Student: How does a binder cover a patch where greasy leucines and methionines lie among serines, acids and arginine, given that burying polar groups costs them their water? The target is a STAS domain-containing protein from Streptomyces.

Its sequence is: MTPNPPPFTLTVETHASWCVVRVAGDLDYETCDELVDTVVARLTGCSDLDGPPSDLRLNFAELHSVDSMGLSALLMIRRRTDRAGVRLHLDERPGVLERLLDMTGTLGYLTAPCRHAAGHERPGTG

The starting 65-residue minibinder is: PSLRESYDRVRSITFSMAERDPELRGISKKKIKFVVDLYFPFIIERENLSDEEIAEIIKKLLLNN

In silico complex, binder last:
Amino acid sequence: MTPNPPPFTLTVETHASWCVVRVAGDLDYETCDELVDTVVARLTGCSDLDGPPSDLRLNFAELHSVDSMGLSALLMIRRRTDRAGVRLHLDERPGVLERLLDMTGTLGYLTAPCRHAAGHERPGTG
Amino acid sequence: PSLRESYDRVRSITFSMAERDPELRGISKKKIKFVVDLYFPFIIERENLSDEEIAEIIKKLLLNN
Repeated sequence: MTPNPPPFTLTVETHASWCVVRVAGDLDYETCDELVDTVVARLTGCSDLDGPPSDLRLNFAELHSVDSMGLSALLMIRRRTDRAGVRLHLDERPGVLERLLDMTGTLGYLTAPCRHAAGHERPGTG
Repeated sequence: PSLRESYDRVRSITFSMAERDPELRGISKKKIKFVVDLYFPFIIERENLSDEEIAEIIKKLLLNN
């Protein structure tokens, strides 16, 4: 009778230079660290054949809910990818995620080009 | 530290303060949790905050409505 929460699952797809993490279910207090740990393992997964990927894609097509702890996870991931020079992409964002990012003013930051990956496109010829 | 560990630390600091500080006595647990949850992502972005600094930030947020 009480609805079961959808299961939280992460599916990791490894490619030559990019990694896709598909996020399904609820991204919240109970699940946020699993996402962060999965991403950090890929960024530091210098077990290590070729080093970290050049691009990390988080796919949210099956995301059902997200709260501020989920936002904390995304902010931490952005900091880690930025430090590692890895381009972060937030693919297939459902409305619940779009609204949270808009409400908190974080969408621009989370979708901006990585400073390291974007290169040094300062007009600073000089 | 994990996000859960950081959240638990911030939550612990906040509820300990709320129990001891008479200015916060009338504030419900729901409101305290709401403020912590809303601002937690931004609090932990600033590394190396002491417990006292965290408590001060949250107290101002709770009293500022």

Tutor: It has to balance nonpolar packing with polar partners. Every structure and binding verdict here comes from computation rather than experiment. Each round alters the current lead, the best design so far, and is compared with it.

Student: Does binding get worse or better with the binder substitutions R4E, D37E and E45D?

Tutor: Far worse, most likely, with no reliable pose. Binder R4 originally meets target Y29 and D33, D37 bonds to target S68, and E45 pairs with target R79. An acid at position 4 may repel target D33, though the three effects can't be separated.

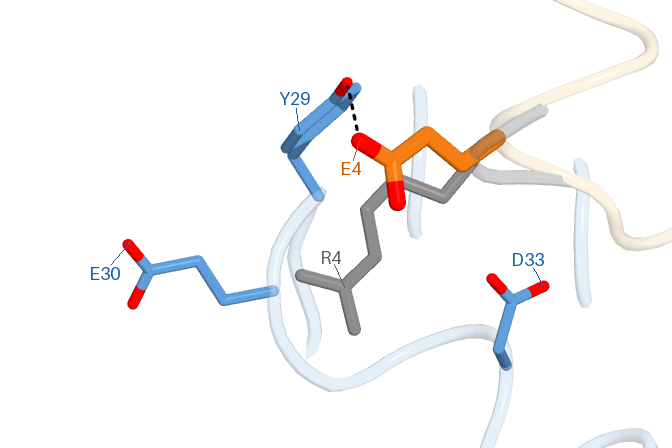
R4E beside target Y29, E30 and D33, with the old side chain gray, the new one orange and target residues blue. Only one of the repeated predictions is pictured each time, with dashes for its possible hydrogen bonds; the text goes by what most predictions agree on, which may be fewer bonds.

Student: Does the binder bind better with L3S and E47L?

Tutor: No, it is predicted to be far worse, and its placement is uncertain. Binder L3, in helix 1, nestles against target C32, S72, A73 and M76, a space serine probably underfills. Leucine also cannot replace binder E47's salt bridges to target R79 and R83.

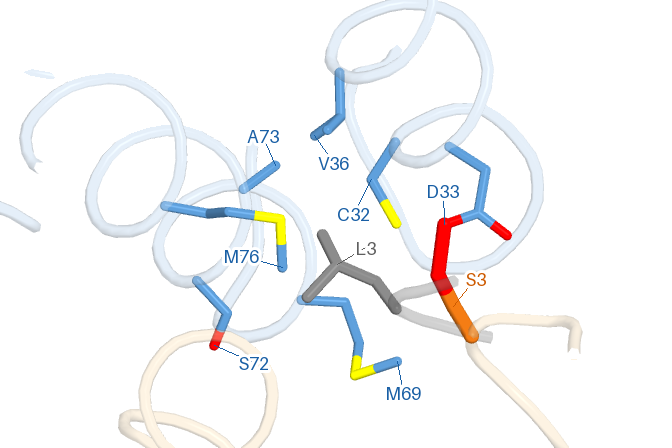
L3S among target C32, D33, V36, M69, S72, A73 and M76.

Student: Up, down or flat: how do R4K, Y7E and E47F affect binding?

Tutor: Sharply down in the prediction, with no convincing complex. Binder Y7 lays its ring against target Y29 and M69. Glutamate would put charge on that largely nonpolar surface, one plausible cause among three substitutions.

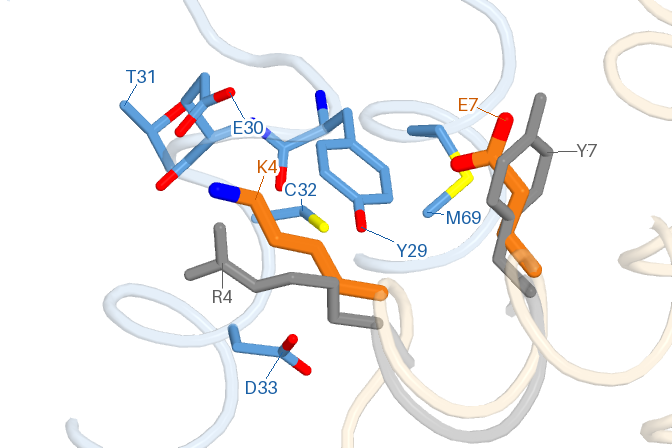
R4K and Y7E, overlaid on the lead's pose, near target Y29, D33 and M69.

Student: Is binding impaired by L3T and Y7W?

Tutor: Yes, severely, as modelled, and no dependable pose emerges. Threonine offers less nonpolar reach than binder L3, while tryptophan may be too bulky beside target Y29 and M69.

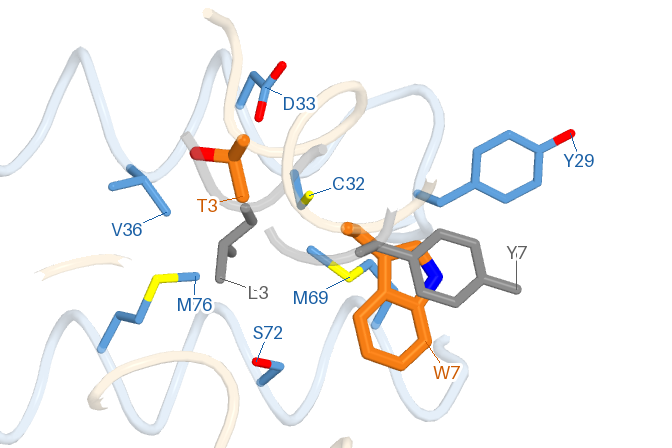
L3T and Y7W near target Y29, C32, M69 and M76.

Student: Worse or better with D37Y and F40I?

Tutor: Worse, most likely. In binder helix 2, Y37 rests on target S68, and its backbone hydrogen bond shifts from target S68 to S72. Binder F40 covers target M69 and S72, whereas I40 makes no lasting contact, so losing the ring may be the cost.

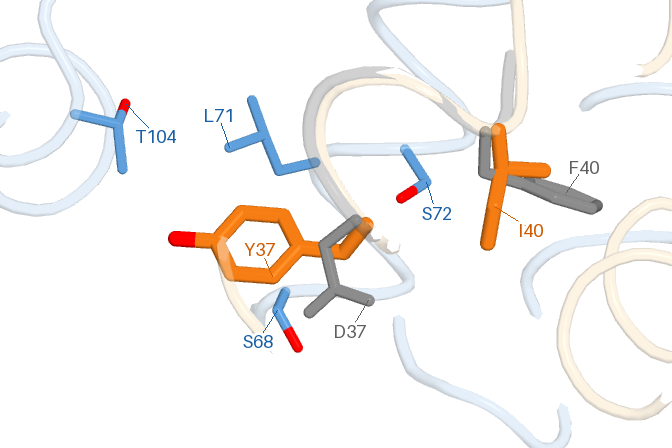
D37Y and F40I near target S68, L71, S72 and T104, with the old binder overlaid on the new pose.

Student: Does it bind better with L3E and I44N?

Tutor: No, the prediction is far worse, without a trustworthy pose. Binder I44 only grazes target S72 and R79, so suspicion falls more on placing an acid in L3's nonpolar niche beside target D33.

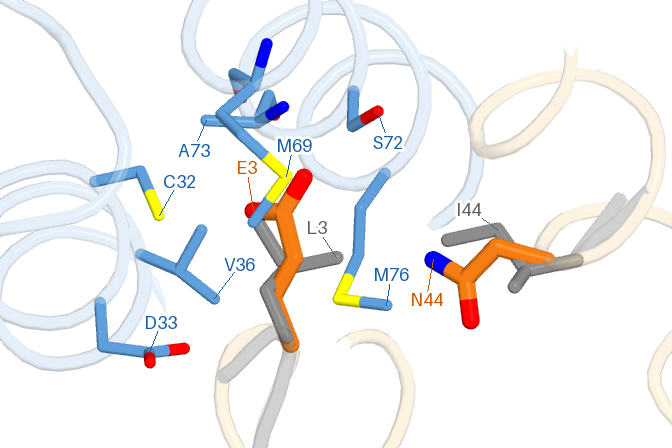
L3E and I44N, overlaid on the lead's pose, with target C32, D33, S72 and M76.

Student: Up, down or flat with L3F and E45A?

Tutor: Down, by computation. Binder F3 adds contact with target V36 and M69 but loses the backbone hydrogen bond to target D33. Binder A45 still touches target R79, without the salt bridge. Extra packing apparently doesn't repay the lost polar bonds.

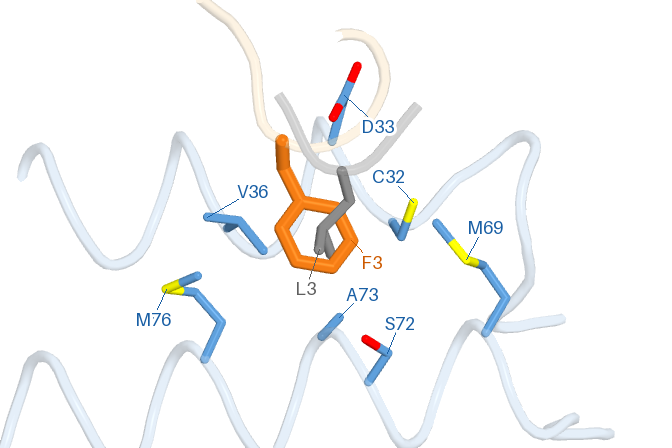
L3F among target C32, D33, V36, M69, S72, A73 and M76.

Student: Is binding impaired by S2H, D37Q and P41H?

Tutor: Yes, a heavy loss is predicted, leaving the binder's position unresolved. Binder P41 fits against target S68, L71 and S72, with D37 bonding nearby. Histidine may crowd the space that compact proline occupies, but its effect isn't isolated.

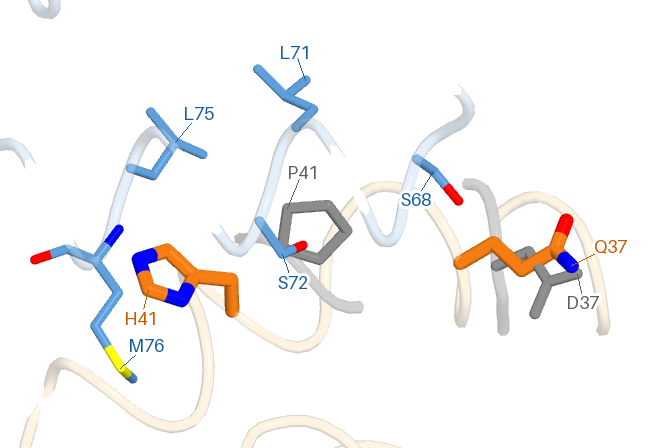
P41H and D37Q near target S68, L71, S72, L75 and M76.

Student: Does binding get worse or better with E45Q and E47Y?

Tutor: Far better, most likely, and this becomes the current lead. Binder Q45 trades the salt bridge with target R79 for a hydrogen bond and lies against target L75. Binder Y47 gives up both salt bridges and finds no steady partner. A neutral amide may suit this border between leucine and arginine, though the substitutions come together.

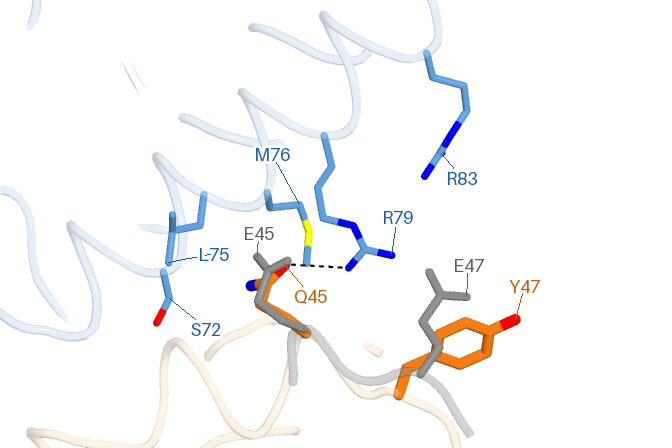
E45Q and E47Y near target S72, L75, M76, R79 and R83.

Student: Does it bind better with V36I, D37N and I44A?

Tutor: No, it is predicted to be about the same, so the current lead stays. Binder position 36 has no stable contact either way, N37 keeps the backbone hydrogen bond to target S68, and A44 sheds only glancing contacts.

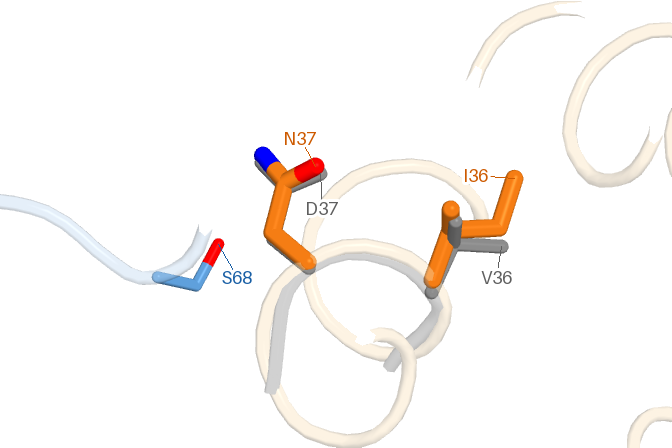
D37N and V36I with target S68.

Student: Up, down or flat with S2H and R4I?

Tutor: Far down, as computed. In the current lead, binder R4 hydrogen-bonds to the backbone of target Y29 and E30 and forms a salt bridge with target D33. Isoleucine keeps the packing on target Y29 and the backbone bond to D33, but loses those side-chain bonds. That probably matters more than binder H2, which merely brushes the target.

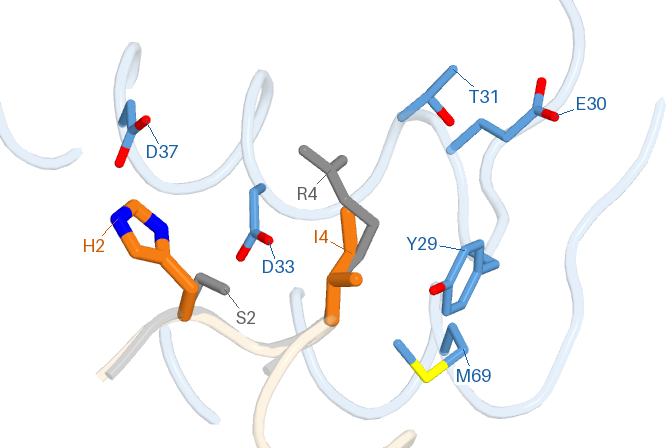
R4I and S2H near target Y29, E30, D33 and D37.

Student: Is binding impaired by S2R, L3F and R4L?

Tutor: Yes, greatly, in the prediction, with no credible pose. Leucine cannot supply binder R4's side-chain hydrogen bonds, and an arginine at position 2 apparently doesn't compensate, at least alongside the bulkier F3.

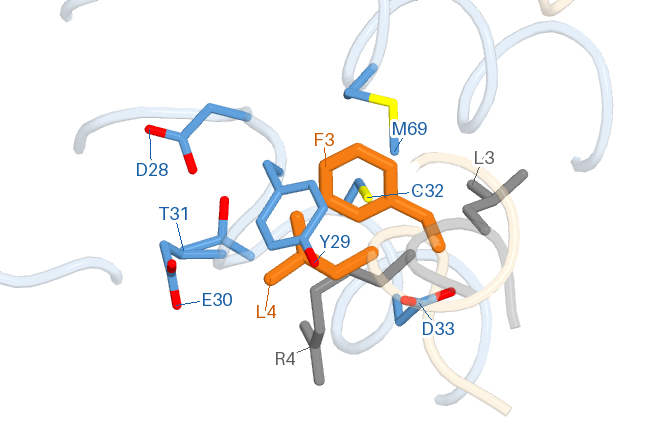
L3F and R4L, overlaid on the lead's pose, near target Y29, E30, C32 and D33.

Student: Worse or better with R4E, D37E and I44L?

Tutor: Far worse, most likely, and the docking is uncertain. Glutamate at binder position 4 cannot donate arginine's hydrogen bonds and would face acidic target D33. The other two substitutions may contribute.

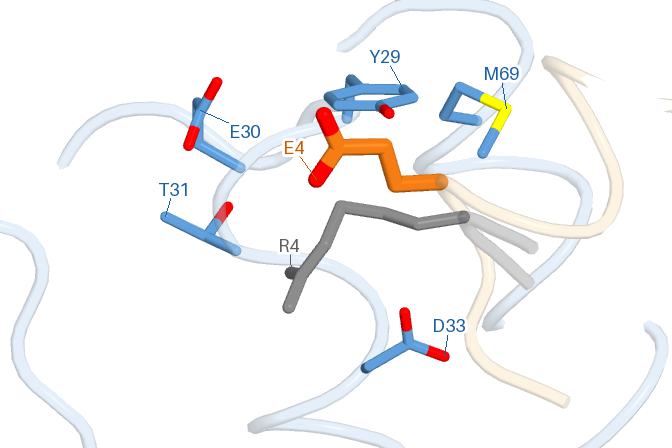
R4E, overlaid on the lead's pose, near target Y29, E30 and D33.

Student: Does it bind better with I44L, Q45M and N48D?

Tutor: No, weaker binding is expected. Binder L44 settles against target S72 and M76, M45 reaches target L75 and Y109, and D48 has no regular partner. A backbone hydrogen bond links M45 to target R79, but glutamine's amide is gone, which may outweigh the added packing.

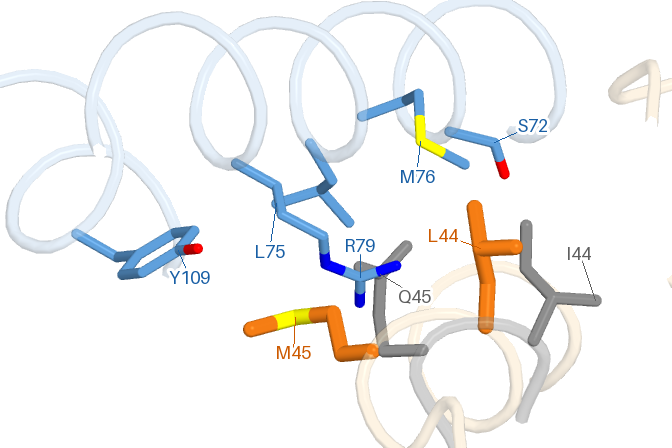
Q45M and I44L near target S72, L75, M76, R79 and Y109.

Student: Up, down or flat with I32V, Y47E and I58F?

Tutor: Up, as modelled, and all three carry into the current lead. Unlike tyrosine, the restored binder E47 forms a salt bridge with target R79. That is the visible gain, although binder V32 and F58, which lack steady target contacts, could act through the fold.

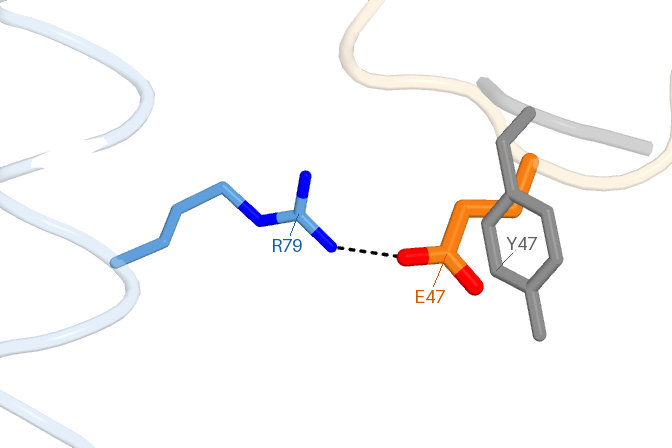
Y47E beside target R79.

Student: Is binding impaired by S2A and Q45V?

Tutor: Yes, it is predicted to weaken. Binder position 2 skims target D33 either way. Binder V45 still meets target L75 but loses the hydrogen bond to R79, the likely cost, even though binder E47 gains a salt bridge to target R83.

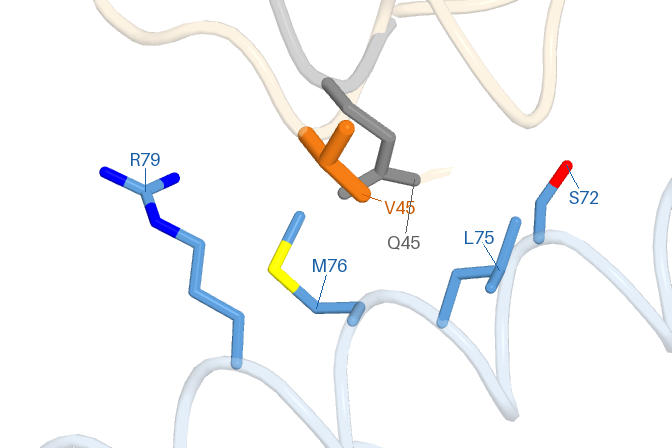
Q45V near target S72, L75, M76 and R79.

Student: Worse or better with R4E, D8A and F42I?

Tutor: Far worse, most likely, with no well-defined complex. Besides reversing binder R4's charge, this removes the D8 carboxylate that hydrogen-bonds to target Y29 and the F42 ring that covers target L75 and T106. Any of these could contribute.

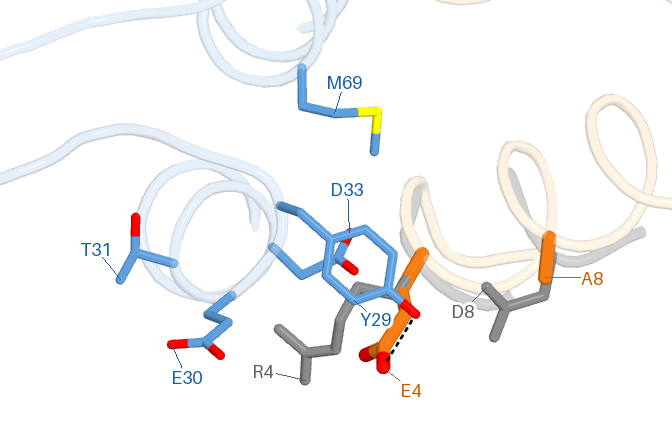
R4E and D8A near target Y29, E30, T31, D33 and M69.

Student: Which design ranks best overall?

Tutor: The one carrying I32V, E45Q and I58F relative to the start. It is predicted to bind far better than the starting design, with a confidently modelled interface.

Its sequence is: PSLRESYDRVRSITFSMAERDPELRGISKKKVKFVVDLYFPFIIQRENLSDEEIAEIFKKLLLNN

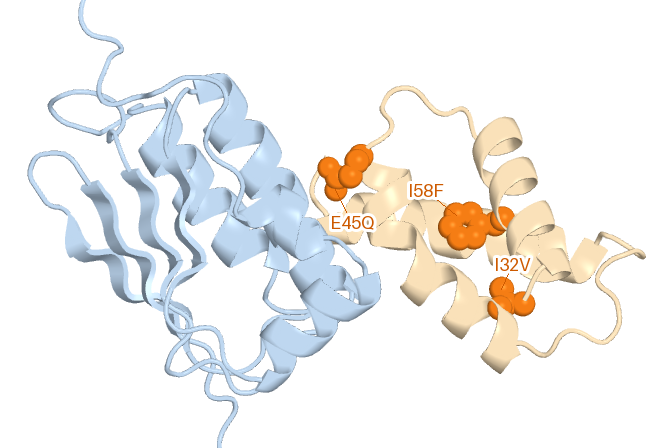
The whole final complex, with the target pale blue, the binder pale orange and side chains that differ from the start as orange spheres.

Student: What does this target want from a binder?

Tutor: In binder helix 1, the predictions favor leucine at 3 against target C32, A73 and M76, and arginine at 4 bonding to the backbone of target Y29 and E30. Binder Y7 and D8 complete the grip on target Y29.

In helix 2, they favor aromatic F40 and F42 around compact P41, covering target M69, L71, S72 and L75. Glutamine at 45 both packs against target L75 and hydrogen-bonds to R79, while glutamate at 47 pairs with that same arginine. Binder positions 36, 37 and 44 appear to tolerate some change.

The predictions disfavor small polar or acidic residues at 3, acidic or nonpolar ones at 4, and purely nonpolar ones at 45. Since every round combines substitutions, these preferences are inferences, but they repeatedly argue against trading a well-placed polar bond for extra nonpolar contact.